Mutating a nanobody against a Triparma lectin

Target, a lectin from Triparma (possibly one domain of it): MAFDPALIELKWENHSENDEGDFDSYRTSIITYNSKEIWRHSTSSHSNIGGAWGSEHTAVLSADKKLVLLTVVAVSGDVSTGRVTTAQDTKTINIEKLTLAN

Starting nanobody, numbered sequentially along the chain: EVQLVESGGGLVRAGGSLRLSCAASLRNPDLRMYAYGWFRQDPGKEREFVAAIWLMFGSKSYPDSVKGRFTISKDNARNAVYLQMNNLKPEDTAVYYCAVLARNERTGESYNYWGQGTQVTVSS

The predicted pose of the binder on its target:
Amino acid sequence: MAFDPALIELKWENHSENDEGDFDSYRTSIITYNSKEIWRHSTSSHSNIGGAWGSEHTAVLSADKKLVLLTVVAVSGDVSTGRVTTAQDTKTINIEKLTLAN
Amino acid sequence: EVQLVESGGGLVRAGGSLRLSCAASLRNPDLRMYAYGWFRQDPGKEREFVAAIWLMFGSKSYPDSVKGRFTISKDNARNAVYLQMNNLKPEDTAVYYCAVLARNERTGESYNYWGQGTQVTVSS
């Protein structure tokens, strides 16, 4: 039962669509171990004429690659008026444990 | 607190282009900013929303009056925001302001910080 941090890879994909006033943004973070996916997280957001809602995230590996720090930001509101509500949550995910369980 | 300075305004003929810049100087590096915005105001009129860009989402927002002609962009390394204005019309004449949507502990999330403005004049 050996966890090899050199086999951990974090990558991300961003995709956005702009349809004349509607802007959709998607982000997916993926962790692989020995090229096999072991974890993913996806967020999406939507905005139009000043309004926005949904979530975004960042994922950062610890130096020993045993953990990922996941930060999710949710937003709802209207940037044209500046009336927005935000919420942020940060979680630590044990990548070593996920790797060993698979 | 953040200090904002706009530049790039001036006189241009209808159909021309200008690029506005806004430099943000953060006195509190822990200030959480959510969006940059551009607004404009004619004398005696209410301030009008022109463009915004969400800092985390990257989403951009424009009213119909400028959509397709104006583009907002940002440079996170420089804490700067830009407004590219193309196909300018006389009705675009105004003082243009940049603003930062940020949390203030007393007022919450709002455009709490504003620049001094830069004049854009479009002649026919």

All structures here are computed, as is every verdict on whether a mutation helps, harms or preserves binding; nothing is measured.

Round 1 takes the starting nanobody as the baseline and makes R32Q in CDR1, where the arginine hydrogen-bonds to target Q88. The predicted hold on the target is neither tighter nor looser. The variant has no reliable pose, so the tie says little about that bond. R32 stays.

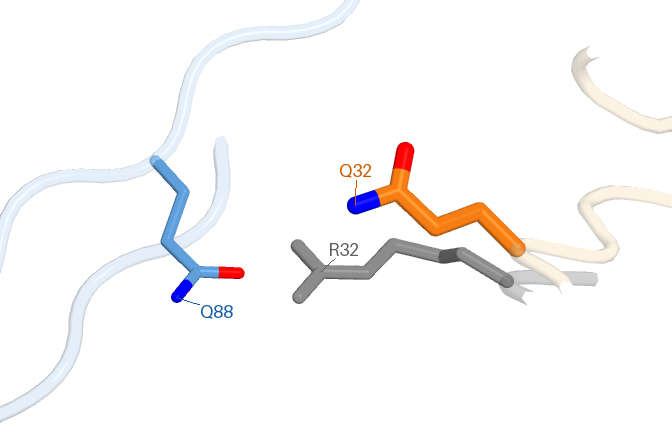
R32Q beside target Q88, with the old side chain gray, the new one orange and target residues blue. In every panel, a dashed line is a polar contact in that particular model; the text follows the consensus of the predictions, so the two can differ.

Round 2 combines G58R and K60F in CDR2 with R103Y and N112L in CDR3. G58 only grazes target F23 and K60 target S47, while the other two make no steady contact. What follows is a large enhancement of predicted binding. R58 forms a salt bridge with target E56, hydrogen-bonds to S25 and lies against N14, though near the positive R27. F60 meets target F23, Y103 covers V84 and T86, and L112 reaches G82. Elsewhere the binder's Y34, F39 and F49 gain nonpolar contacts, while R32 loses its bond, F49 leaves target S80 and A52 eases off target V79. Putting four nearly idle positions to work probably explains the gain, but the credit cannot be divided. This becomes the baseline.

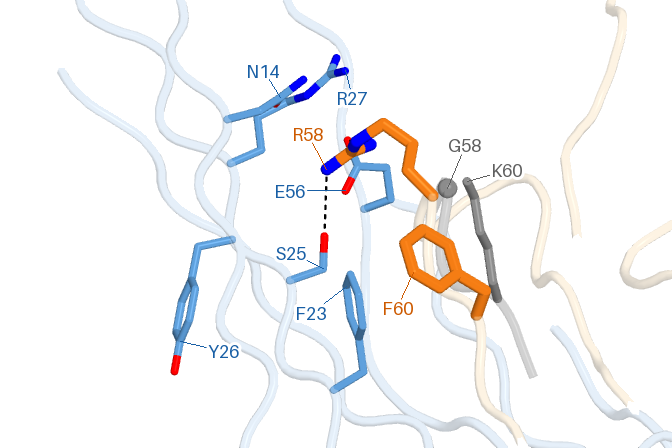
G58R and K60F with target N14, F23, S25, R27 and E56.

Round 3 makes A52Q, F57R, R58Q and S59Y in CDR2. A52 skims target G50 and V79, F57 lies across target S45, A52 through E56 and V75, R58 holds the salt bridge, and S59 touches target F23 and bonds to S47. Predicted affinity falls steeply. No dependable pose emerges and no single mutation can be blamed, though losing both a broad aromatic contact and a charge pair is plausibly costly. The baseline stands.

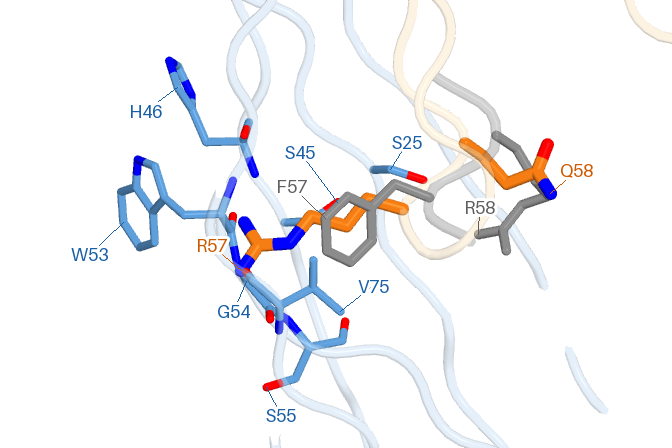
F57R and R58Q overlaid on the baseline pose, near target S25, S45, W53 and V75.

Round 4 tries L112I in CDR3, where the leucine rests on target G82. The modelled hold is far looser. The variant cannot be placed with confidence; perhaps branching next to the backbone spoils the fit or the loop's shape. L112 is kept.

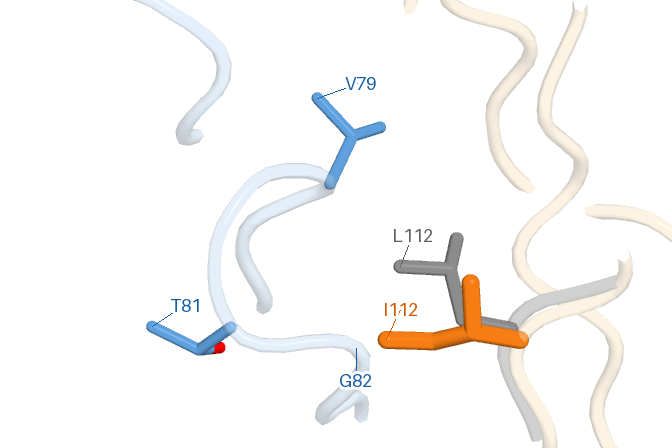
L112I overlaid on the baseline pose, near target V79, T81 and G82.

Round 5 returns to CDR1 with R32H. By now the arginine only brushes target Q88. The result is a severe impairment of predicted binding. There is no trustworthy pose, and so faint a contact does not explain the loss. R32 remains.

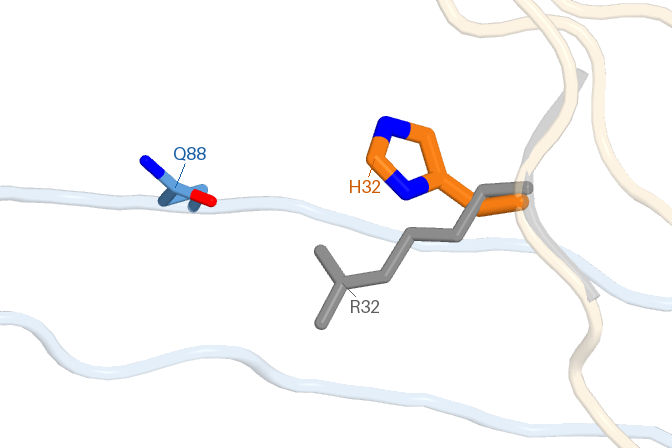
R32H overlaid on the baseline pose, beside target Q88.

Round 6 makes F57L in CDR2. The phenylalanine covers target S45, A52 through E56 and V75, and its backbone bonds to target S25. Computed affinity slips. Leucine keeps only target S45, S55 and V75, and the binder's M56 loses contacts too, although its F60 and S61 pick up target S47. A flat ring probably suits the shallow surface around target G54 better than a smaller, branched chain. F57 is retained.

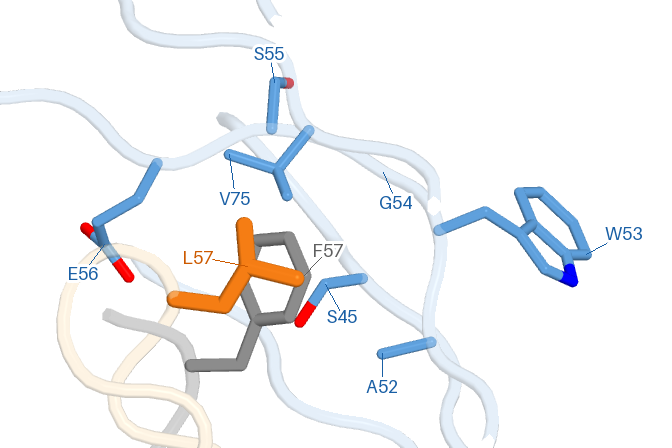
F57L with target S45, A52 through E56 and V75.

Round 7 changes S110 in CDR3 to glutamate, S110E. The serine bonds to the backbone of target G82 and V84 and sits against R83. The predicted hold is much looser. No pose is convincing. Glutamate might seem a partner for target R83, but it is probably too long to replace a small hydroxyl so close to the backbone. S110 stays.

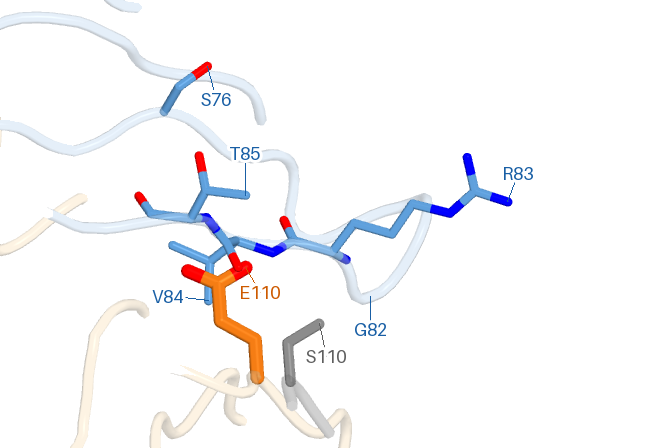
S110E overlaid on the baseline pose, near target G82, R83 and V84.

Round 8 makes S61E in CDR2, where the serine bonds to the backbone of target I49 and G50. Predicted binding is badly impaired. The model settles on no firm pose. Glutamate likely crowds this target loop with charge while removing a hydrogen-bond donor. The baseline is unchanged.

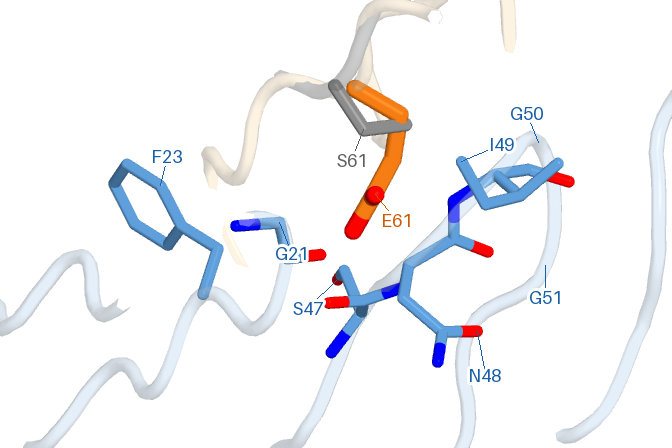
S61E overlaid on the baseline pose, near target S47, N48, I49 and G50.

Round 9 combines M56L, R58G and F60T in CDR2 with Y103R in CDR3. M56 contacts target E56, V73 and V75, R58 pairs with target E56, F60 meets target F23, and Y103 covers target V84 and T86. Modelled affinity drops sharply. L56 keeps the same partners, and R103 still touches target V84 and bonds to T86, but G58 and T60 scarcely reach the target. The lost salt bridge and ring contact are likely causes, though neither is isolated here. None of the four is kept.

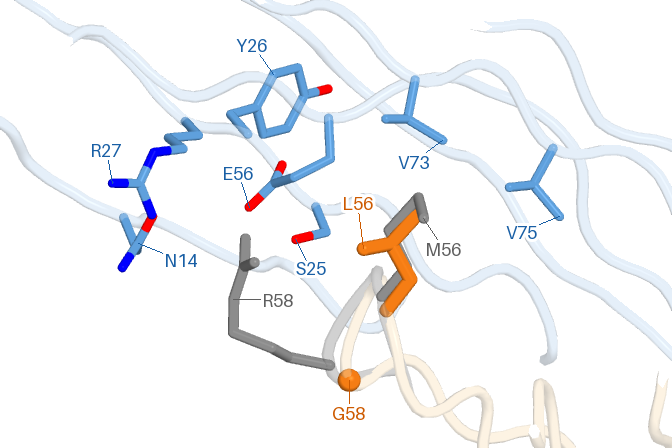
M56L and R58G with target N14, S25, R27, E56, V73 and V75.

Round 10 tries Y103M in CDR3, replacing the ring that lies on target V84 and T86. The predicted hold is tighter. Methionine keeps both contacts and adds target T85. Its flexible, nonpolar chain probably follows this strand of valine and threonines more closely than a rigid ring can. M103 joins the baseline.

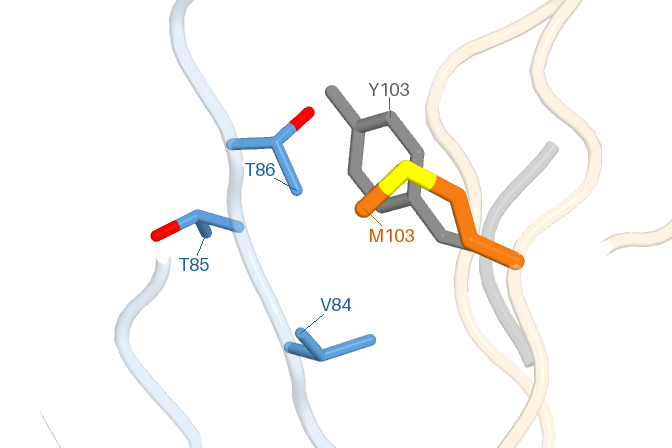
Y103M with target V84, T85 and T86.

Round 11 makes R58G alone in CDR2. In the current model, the arginine's only notable interaction is its nearness to the like-charged target R27. Predicted binding is impaired. Glycine merely grazes target F23. Removing a repulsion should help, so these contacts do not explain the result; the salt bridge to target E56 seen earlier may still matter, or glycine may loosen the loop. R58 stays.

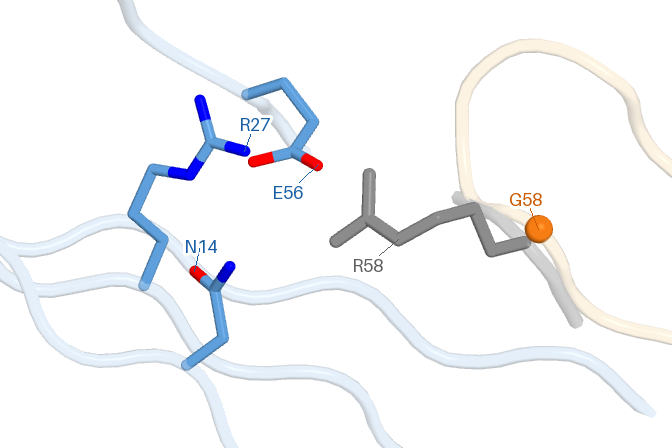
R58G with target N14, R27 and E56.

Round 12 makes L101I in CDR3, where leucine nestles among target V79, G82, R83 and V84. Expected affinity falls a long way. Isoleucine loses target R83 but keeps the rest, and the binder's W54 and K67 gain contacts. That modest shift hardly accounts for the size of the drop, though side-chain shape seems to matter here. L101 is kept.

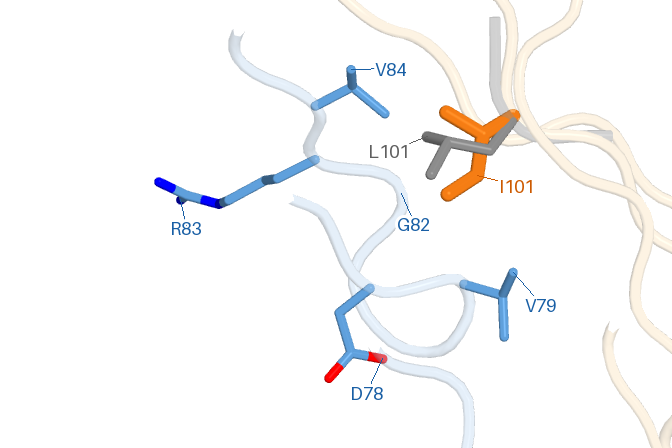
L101I with target V79, G82, R83 and V84.

Round 13 combines F57P, F60V and S61E in CDR2 with L101F in CDR3. The old residues contact, in turn, the target patch around G54, target F23, target N48 and G50, and target V79 and G82 through V84. The computed hold is far looser. No credible pose remains. S61E was already damaging alone, and the other three cannot be judged separately. The baseline holds.

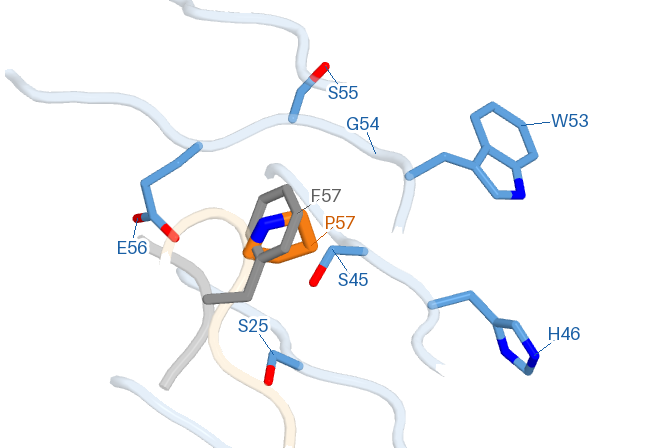
F57P overlaid on the baseline pose, near target S25, S45, W53 and G54.

Round 14 tries S61T in CDR2. The serine touches target N48 and bonds to the backbone of G50. What follows is an enhancement of predicted binding. Threonine bonds to the backbone of target I49 instead and fits against S47, N48 and I49, while the binder's W54 gains target V84. Unlike glutamate, it keeps a short hydroxyl, and its added methyl probably fills spare room. T61 is carried forward.

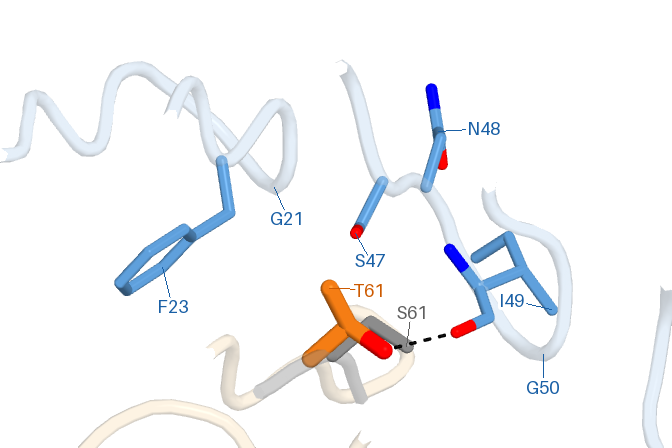
S61T with target S47, N48, I49 and G50.

Round 15 makes F57I in CDR2, where the ring spans target S45, A52 through S55 and V75. Predicted affinity plunges. Isoleucine touches only target S45 and V75, and its backbone bonds to S45 in place of S25. The binder's W54 gains target V79 but loses G50 and G51, and its Y34 loses target V75. As with leucine, being nonpolar seems insufficient without the ring's breadth. F57 stays.

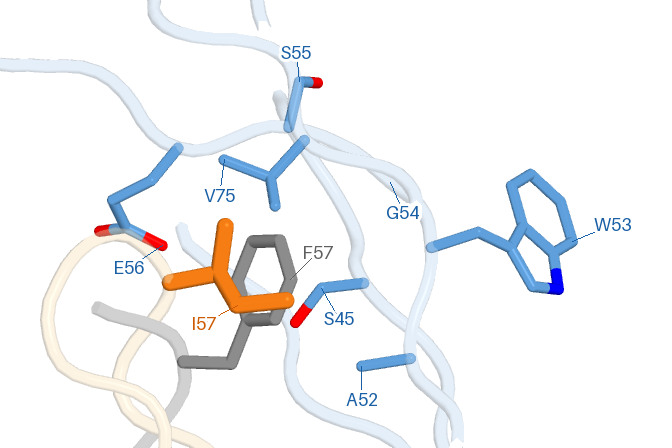
F57I with target S45, A52 through E56 and V75.

Round 16 combines F60L and T61S in CDR2 with A102D and L112G in CDR3. F60 meets target F23, T61 holds target S47 through I49, A102 skims target V84, and L112 rests on target G82. The modelled hold is much looser. The pose is uncertain. Three contacting side chains shrink and a charge arrives near a valine, and these may all contribute. The baseline is retained.

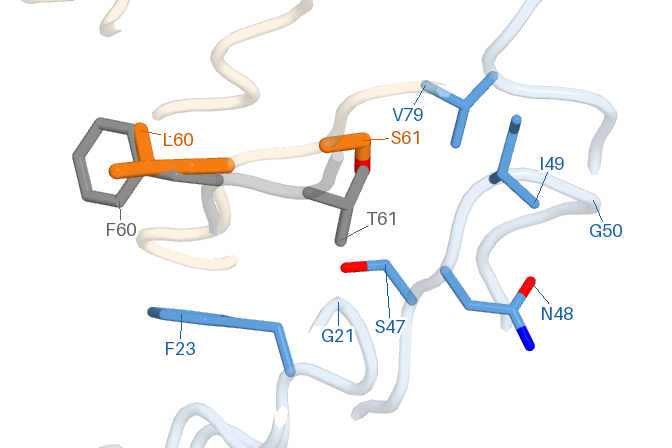
T61S and F60L with target F23, S47, N48, I49 and G50.

Round 17 makes W54Q in CDR2. The tryptophan bonds to the backbone of target G50 and lies against target G51, A52, G77, D78 and V84. Predicted binding suffers a major impairment. No reliable pose is found. Glutamine can donate a hydrogen bond but probably cannot fill the space these small target residues leave. W54 remains.

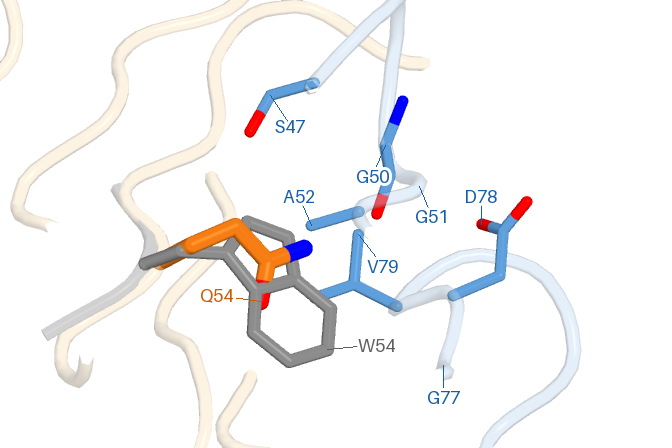
W54Q overlaid on the baseline pose, near target G50, G51, A52, G77 and D78.

Round 18 combines F57T, R58Y and S59W in CDR2 with M103N in CDR3. F57 covers the target patch around G54, R58 again pairs with target E56, S59 touches target F23 and bonds to S47, and M103 follows target V84 through T86. Computed affinity declines heavily. With no secure pose, the causes cannot be separated, though the loss fits the earlier cost of replacing F57. Nothing is carried forward.

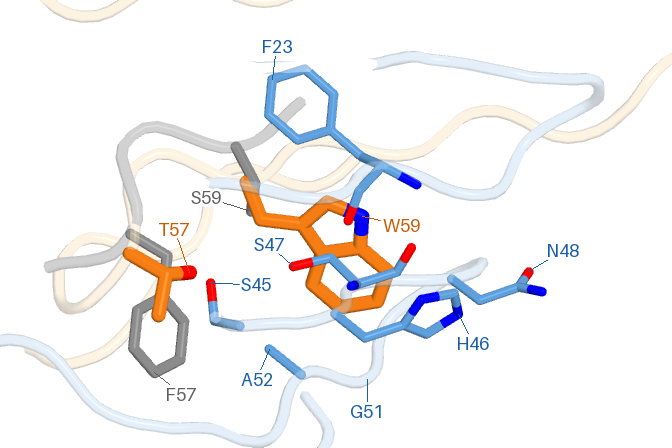
F57T and S59W overlaid on the baseline pose, near target F23, S45, S47 and A52.

The best design is the baseline from round 14, carrying G58R, K60F, S61T, R103M and N112L. Its modelled interface is confident, and its predicted binding is far better than the start's.

Its sequence: EVQLVESGGGLVRAGGSLRLSCAASLRNPDLRMYAYGWFRQDPGKEREFVAAIWLMFRSFTYPDSVKGRFTISKDNARNAVYLQMNNLKPEDTAVYYCAVLAMNERTGESYLYWGQGTQVTVSS

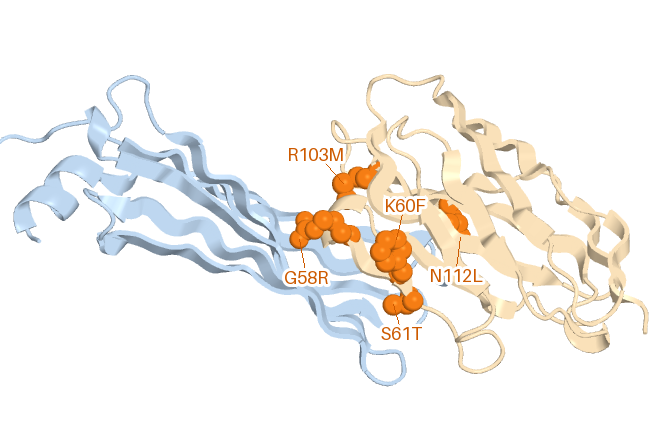
The whole final complex, with the target pale blue, the binder pale orange and side chains that differ from the start as orange spheres.

For this target, the predictions favor broad aromatics at binder positions 54 and 57, lying on the glycine-rich stretch from target G50 to S55. They favor leucine at 101 and 112 near target G82, methionine at 103 along target V84 through T86, and small hydroxyls against the target's backbone, threonine at 61 and serine at 110. Arginine beats glycine at 58, near target E56, despite the neighboring target R27. The binder's F60 on target F23 and its Y34, F39, F49, M56 and S59 complete the interface, though none was tested alone. The predictions argue against glutamate at 61 or 110, glutamine at 54, histidine at 32, aliphatic replacements for F57, and treating isoleucine as interchangeable with leucine at 101 or 112.